# Designing a minibinder against a Flavobacteriaceae response regulator

The binder covers a patch of helices and loops where hydrophobic side chains lie among acidic ones. The patch belongs to a Flavobacteriaceae response regulator, possibly a single domain of it, and the binder is a 72-residue miniprotein. All structures and binding outcomes here are computer predictions, judged by a model's score for the interface, with nothing measured.

Target sequence: MKEIFIVEDDQDIRELIELLLSDAYTVRSFPNAERFKNSIATGRPDLILMDIMLPDGNGQEMCKKLAQNKETNEIPVILMSAHTDIVDETACDFIAKPFDVDDLLLRIEKHINA

Starting binder: VQDAALAQLIAIIVHIRRAARNRRAARRPFGPSLRKRLARKARRLIRRLRKKPSKDRPAARPAELLLLEKEP

The predicted pose of the binder on its target:
Amino acid sequence: MKEIFIVEDDQDIRELIELLLSDAYTVRSFPNAERFKNSIATGRPDLILMDIMLPDGNGQEMCKKLAQNKETNEIPVILMSAHTDIVDETACDFIAKPFDVDDLLLRIEKHINA
Amino acid sequence: VQDAALAQLIAIIVHIRRAARNRRAARRPFGPSLRKRLARKARRLIRRLRKKPSKDRPAARPAELLLLEKEP
């Protein structure tokens, strides 16, 4: 069963996403960049779903760093953007919140099975 | 923040209702136990929002209004 890391600082949104994905995937979620970085150092998921705006980091910058590291550069990343986020041209896919469930699931499947 | 969670919850509820209305059993993304857990989460979130209308004004309905405004 494929594993997904979720990085989202809003507890309610984080729990909703966990519920959505837990039927099909093993899910681990983190409330901030620090907790995510600690976990990625000891285990690598099949996909990362990460908020752009985190209390202790920027998801776009973190996606760039993951792509530059040989140990993590093959892990697909989907960035979650709020309506007001500025999304630069980036190698990472993104989805706007509030997201459509079918859209999120299709994007995850596309990346995991690519 | 709470408005964003309510908006996301509403989007999920709409998706579940649409899937149930289509009556295609093989295409529903959520099983009965997952839908029950989601309903419990939804009730807790709504109860939390009702007890904490502290964002300047009561009953944050921006996400619900957005969904309603999709009507032509």
């Amino acid at each position: 069963m494929k594993e997904i890391f979720i990085v989202e600082d809003d507890q309610d949104i984080r729990e909703l996403i966990e519920l959505l994905l837990s039927d099909a995937y093993t899910v681990r979620s983190f409330p901030n960049a620090e907790r995510f970085k600690n976990s990625i150092a000891t285990g690598r998921p099949d996909l990362i779903l990460m908020d752009i705006m985190l209390p202790d980091g920027n998801g776009q910058e973190m996606c760039k760093k993951l792509a530059q590291n040989k140990e993590t550069n093959e892990i697909p990343v989907i960035l979650m953007s709020a309506h007001t986020d500025i999304v630069d041209e980036t190698a990472c896919d993104f989805i706007a919140k509030p997201f459509d469930v079918d859209d999120l699931l299709l994007r995850i499947e596309k990346h995991i099975n690519a | 923040v709470q408005d964003a969670a309510l908006a996301q919850l509403i989007a999920i509820i709409v998706h579940i209702r649409r899937a149930a209305r289509n009556r295609r059993a093989a295409r529903r993304p959520f099983g009965p136990s997952l839908r029950k857990r989601l309903a419990r989460k939804a009730r807790r979130l709504i109860r939390r929002l009702r007890k904490k209308p502290s964002k300047d004004r009561p009953a944050a309905r921006p996400a619900e209004l957005l969904l309603l405004e999709k009507e032509p």

Every replacement is made in the binder, on the running best.

1. Q8, in the binder's first helix, touches target L16, P98 and F99 and hydrogen-bonds to the F99 backbone. How does Q8W fare? It is inferior by the score, and the model cannot place the binder reliably. Tryptophan is probably too bulky here. The starting design remains the running best.

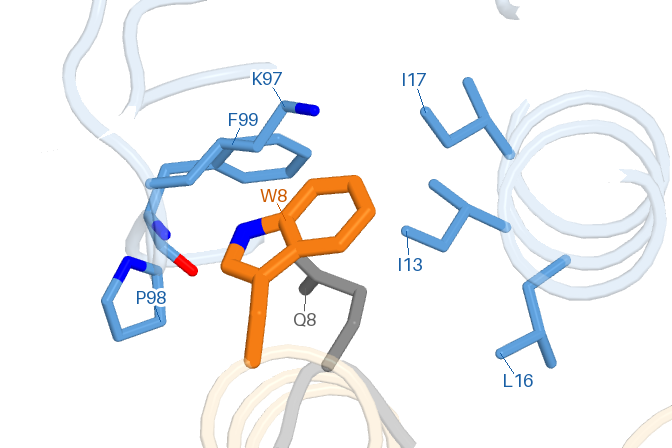
Q8W near target L16, P98 and F99, with the old side chain gray, the new one orange and target residues blue. In every panel, a dashed line is a polar contact in that particular model; the text goes by what most predictions agree on, which may be fewer bonds.

2. What do A5Y, L34S, R37W and L45W do together? First-helix A5 and second-helix L45 touch target D12, while second-helix L34 and R37 touch target L19, with L34 also reaching D23. The variant is inferior by the score and is dropped. Its position on the target is uncertain. Three large rings may crowd the interface, but no single replacement can be blamed.

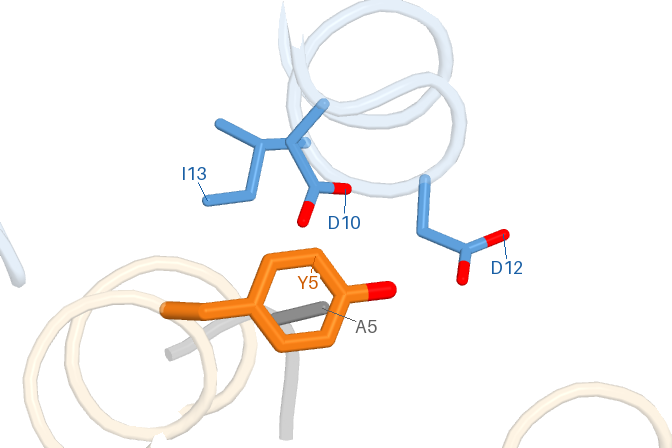
A5Y, laid onto the earlier pose, near target D10, D12 and I13.

3. What about L34V alone, shortening the side chain that meets target L19 and D23? This variant is superior by the score and becomes the running best. V34 touches only target L19. The first helix trades contacts, with binder L9 gaining target D12 and I13, so the smaller residue may let the helices settle differently.

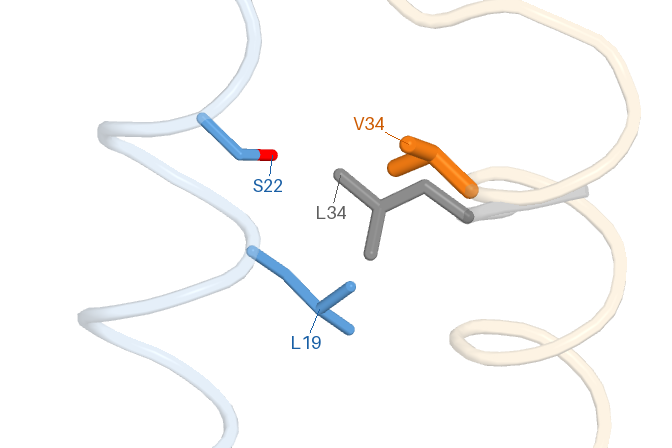
L34V near target L19 and S22, with the old binder laid onto the new pose.

4. Binder loop residues R27 and G31 make no lasting contact with the target. Do R27G and G31K matter? By the score the pair is superior, and both are carried forward. The binder shifts, and K31 rests against target D23, forming hydrogen bonds that involve backbone atoms. G27 stays clear. Anchoring the loop plausibly helps, although neither replacement is tested alone.

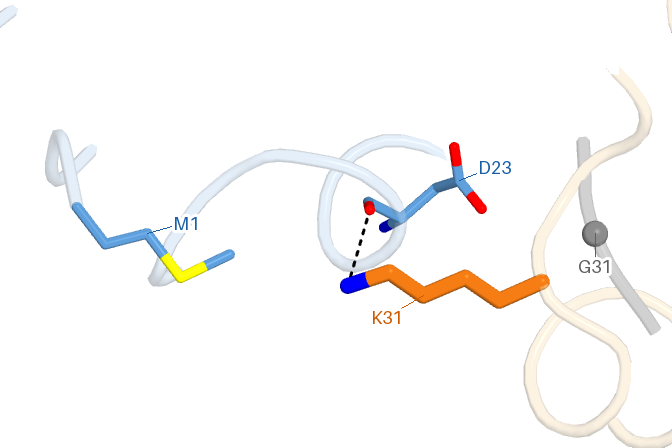
G31K near target M1 and D23, with the old binder laid onto the new pose.

5. In the first helix, I12 now lies against target I13 and F99. What follows from I12M? The score is essentially unchanged, so isoleucine stays. Methionine keeps target F99 and exchanges I13 for L16 and I17, while binder H15 loses target D100. Gains and losses may cancel.

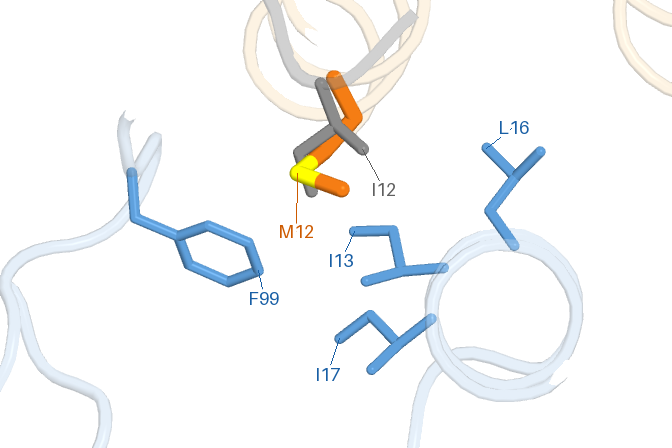
I12M among target I13, L16, I17 and F99.

6. Farther along that helix, A19 touches target V101. How does A19F compare? It proves inferior by the score and is discarded. The ring adds target D102 and L105, but binder L38 and K41 lose target L20 and L19, respectively. A wholly nonpolar ring may sit poorly beside an aspartate and disturb the second helix.

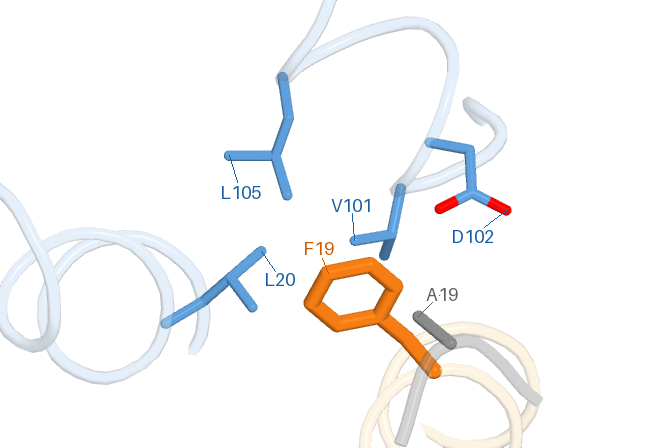
A19F near target L20, V101, D102 and L105.

7. What happens when I12, still against target I13 and F99, takes the replacement I12L? The result is superior by the score and is the new running best. Leucine retains both partners and adds target L16. Methionine also reached L16 without benefit, so leucine's particular fit to this hydrophobic patch is the likelier explanation.

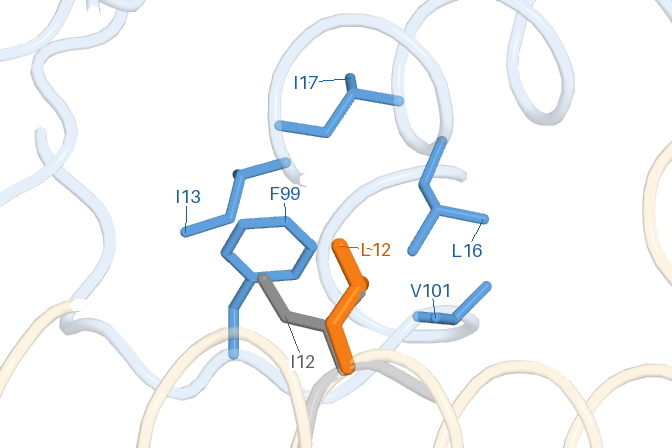
I12L among target I13, L16, I17, F99 and V101.

8. R37 leans on target L19 from the second helix. What does the charge reversal R37E do? It leaves the score about level, and arginine is retained. Glutamate touches the same leucine, suggesting that this contact relies on the side chain's carbon stem more than its charge.

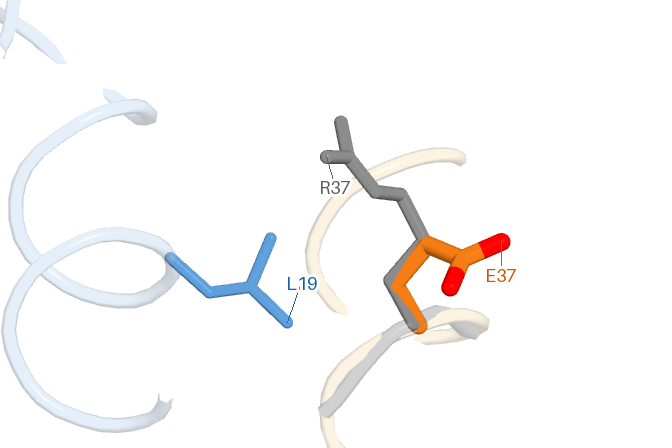
R37E beside target L19.

9. How do A5M, A11L, I16W and R44D fare as a group? In the first helix, A5 grazes target D10 and I13, A11 touches P98, and I16 touches L16; second-helix R44 has no regular partner. The variant is far inferior by the score and is set aside. M5 meets target D10, L11 keeps P98, W16 moves to L20, and D44 touches nothing. Binder L45 loses target D12 and L16. Added bulk may pry the helices away, though the cause is not isolated.

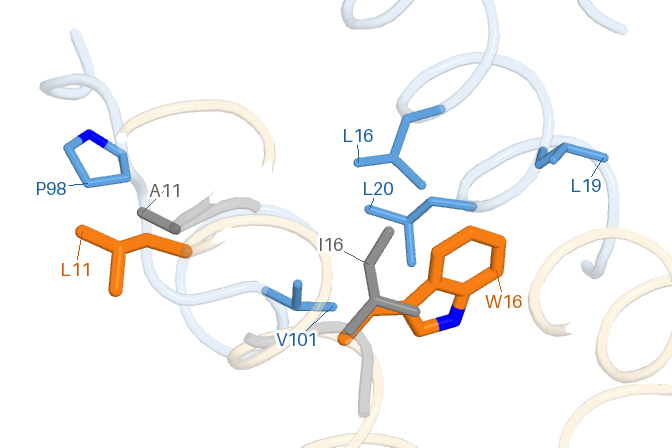
I16W and A11L near target L16, L19, L20, P98 and V101.

10. What comes of A19H, F30L, D56N and L65R? A19 touches target V101, and loop residue F30 touches target L20 and D23. Neither D56, in a loop, nor L65, in the third helix, holds a contact. The combination is superior by the score, and all four enter the running best. H19 meets target V101 and L105 and hydrogen-bonds to D102. L30 keeps only target D23, while N56 and R65 remain clear. Binder Q8 regains its hydrogen bond to target F99, lost in variant 4. Histidine may suit D102 better than phenylalanine did, but the credit belongs to the group.

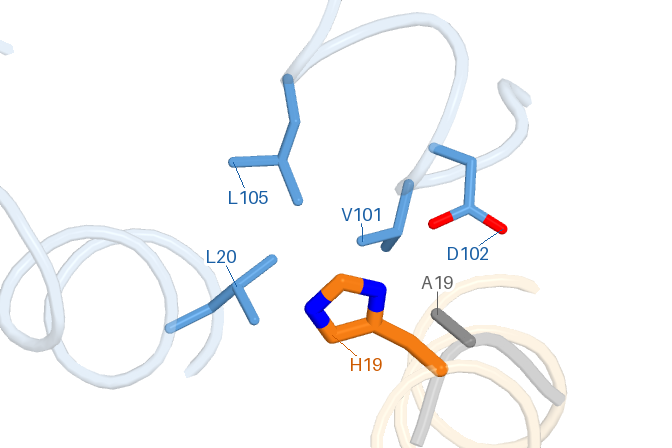
A19H near target L20, V101, D102 and L105.

11. First-helix H15 hydrogen-bonds to the target's F99 backbone and touches D100 and V101. Binder K31 holds target D23, R37 touches L19, and loop residue R61 skims P98. What is the effect of H15F, K31N, R37H and R61E? By the score this variant is far inferior, so it is not kept. F15 meets target L20, V101, D102 and L105 but cannot make histidine's hydrogen bond. N31 and E61 have no stable partners, H37 only brushes the target, and binder L12 loses target I13 and F99. Losing several anchors at once probably explains the drop.

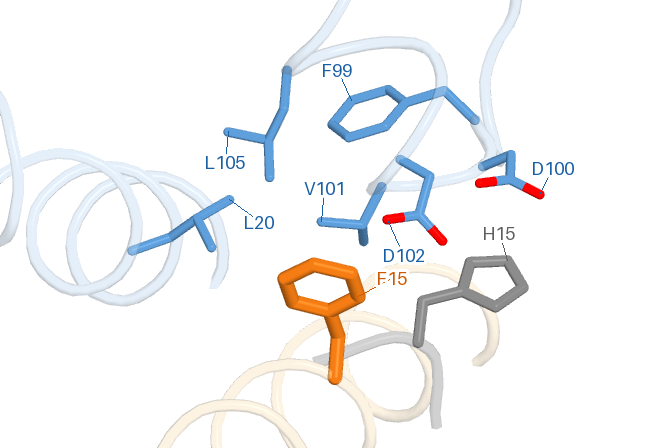
H15F near target L20, F99, D100, V101, D102 and L105.

12. In the second helix, K41 forms salt bridges with target D12 and E15 and touches L16, while R48 also pairs with D12. How do K41P and R48Q compare? They are far inferior by the score and are discarded. P41 still touches target D12 and L16, but Q48 lets go, the salt bridges vanish and the binder shifts. Lost charge pairing and proline's tendency to break helices could both contribute.

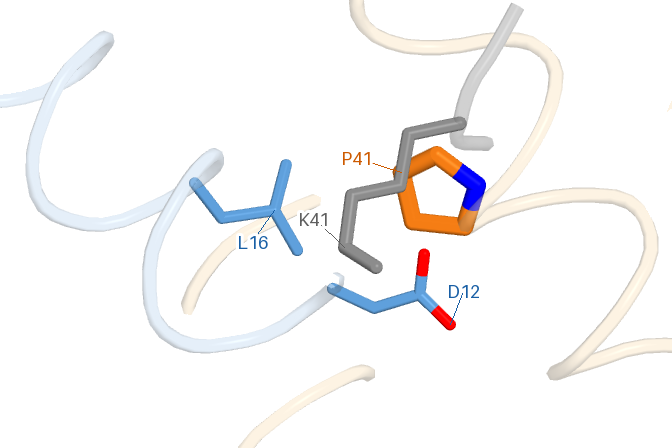
K41P near target D12 and L16, with the old binder laid onto the new pose.

13. Q8 now touches target I13, K97, P98 and F99, with its hydrogen bond to the F99 backbone. What does Q8E change? The score hardly moves, and glutamine stays. Glutamate gives up that bond and forms a salt bridge with target K97, but it also lies near the target's own E8. Repulsion and the lost bond may offset the attraction.

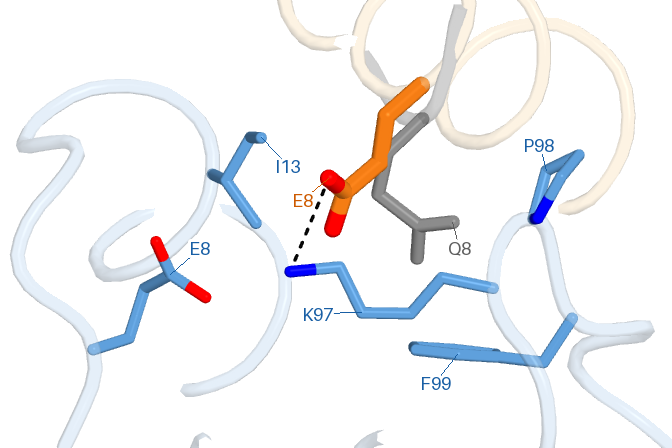
Q8E near target E8, I13, K97, P98 and F99.

14. A5 only grazes target D10 and I13. Does A5R make a difference? The two designs are about even by the score, so alanine remains. Arginine forms salt bridges with target D9 and D10, but such pairs at the rim may be too exposed to water to add much.

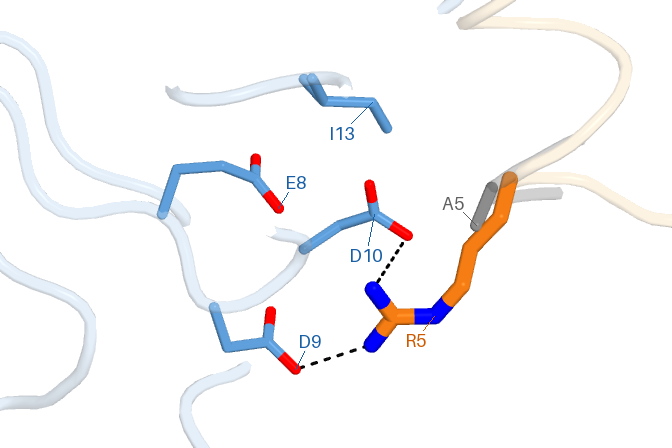
A5R near target E8, D9, D10 and I13.

15. Binder H15 and H19 hydrogen-bond to target F99 and D102, respectively, R37 touches target L19, and L45 touches D12 and L16. What do H15Y, H19M, R37M and L45Y yield? The variant comes out inferior by the score and is dropped. In a shifted pose, Y15 hydrogen-bonds to target D102 and Y45 to D12, M19 moves to D23, and M37 scarcely reaches L19. Binder L12 again loses target I13 and F99, which the new bonds may not repay. The individual effects cannot be separated.

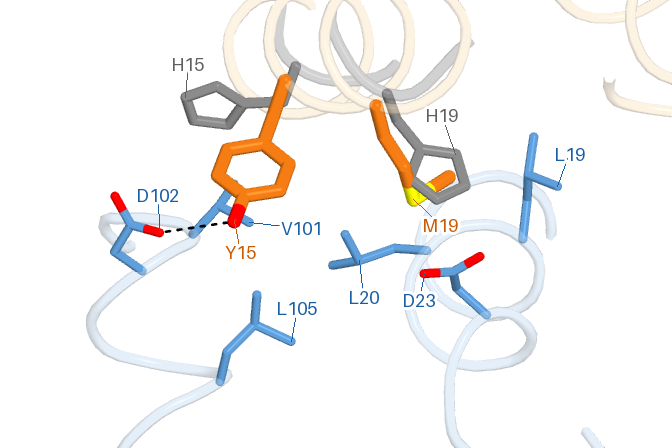
H15Y and H19M near target L19, L20, D23, V101, D102 and L105, with the old binder laid onto the new pose.

16. How does Q8L fare, replacing the glutamine that meets target I13, K97, P98 and F99? The score rates it inferior, and Q8 is retained. Leucine touches only target K97 and P98, and both position 8 and binder H15 lose their hydrogen bonds to F99. Taken with the tryptophan and glutamate results, this suggests that the site prefers a slender polar side chain.

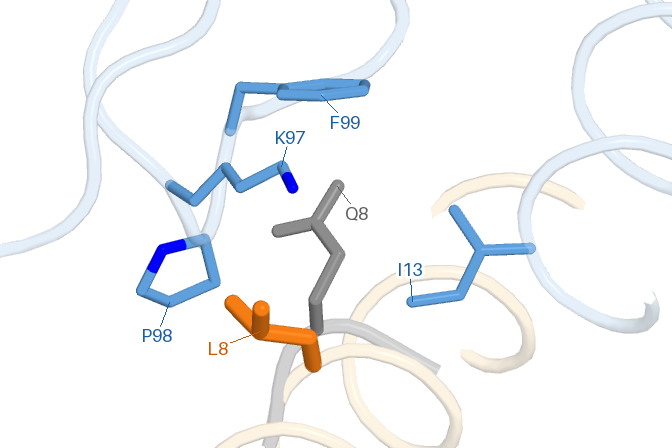
Q8L near target I13, K97, P98 and F99.

17. S33, in the second helix, has no persistent target contact. What does S33R do? It scores much the same, and serine stays. Arginine finds no partner either. Binder Q8 loses its hydrogen bond to target F99 and binder L9 loses target I13, so the contacts alone do not explain the level result.

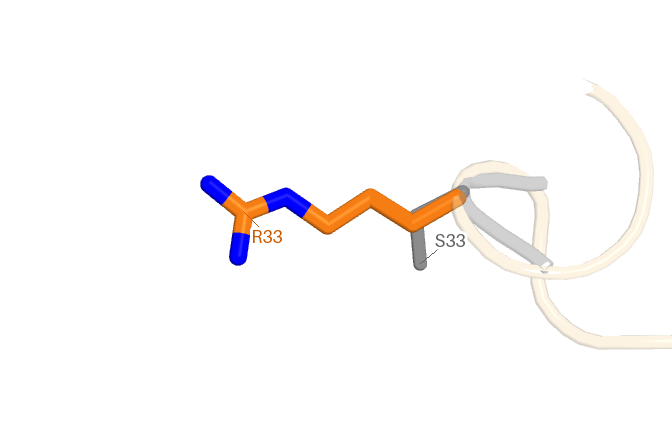
S33R, with no target residue close enough to be drawn.

The best design overall is variant 10, which carries I12L, A19H, R27G, F30L, G31K, L34V, D56N and L65R. It is far superior to the start by the score, and its interface is predicted with confidence.

Final binder: VQDAALAQLIALIVHIRRHARNRRAAGRPLKPSVRKRLARKARRLIRRLRKKPSKNRPAARPAERLLLEKEP

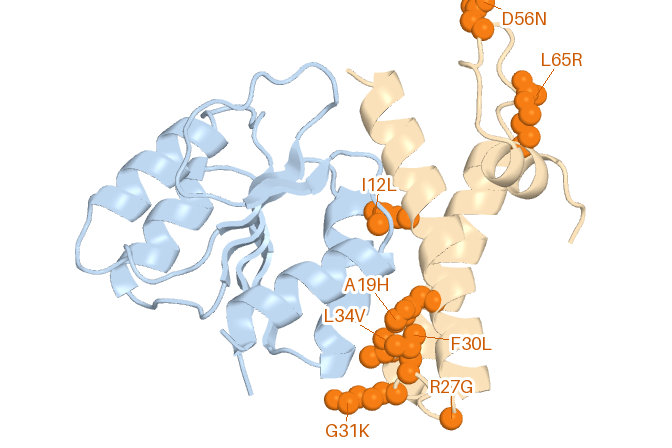
The final complex, with the target pale blue, the binder pale orange and side chains that differ from the start as orange spheres.

What does this target want from a binder? The predictions favor a hydrophobic center bordered by polar anchors. In the first helix, that means leucine at position 12 against target I13, L16, I17 and F99, flanked by L9 and I16. Position 8 suits glutamine or glutamate. The best design also has H15 bonded to the target's F99 backbone and H19 to D102, though neither histidine's contribution is isolated.

Positive side chains meet the target's acidic rim: binder R18 pairs with target D100, R23 with D23, K41 with D12 and E15, and R48 with D12. Binder K31 ties the loop to target D23. In the second helix, valine is favored over leucine at 34, while L38 and L45 cover target L19 and L16.

The predictions weigh against tryptophan or leucine at 8, phenylalanine at 19, and several bulky replacements at once. They also disfavor combinations that remove H15 or the K41 and R48 pair. Extra contacts, even salt bridges, do not by themselves improve predicted binding.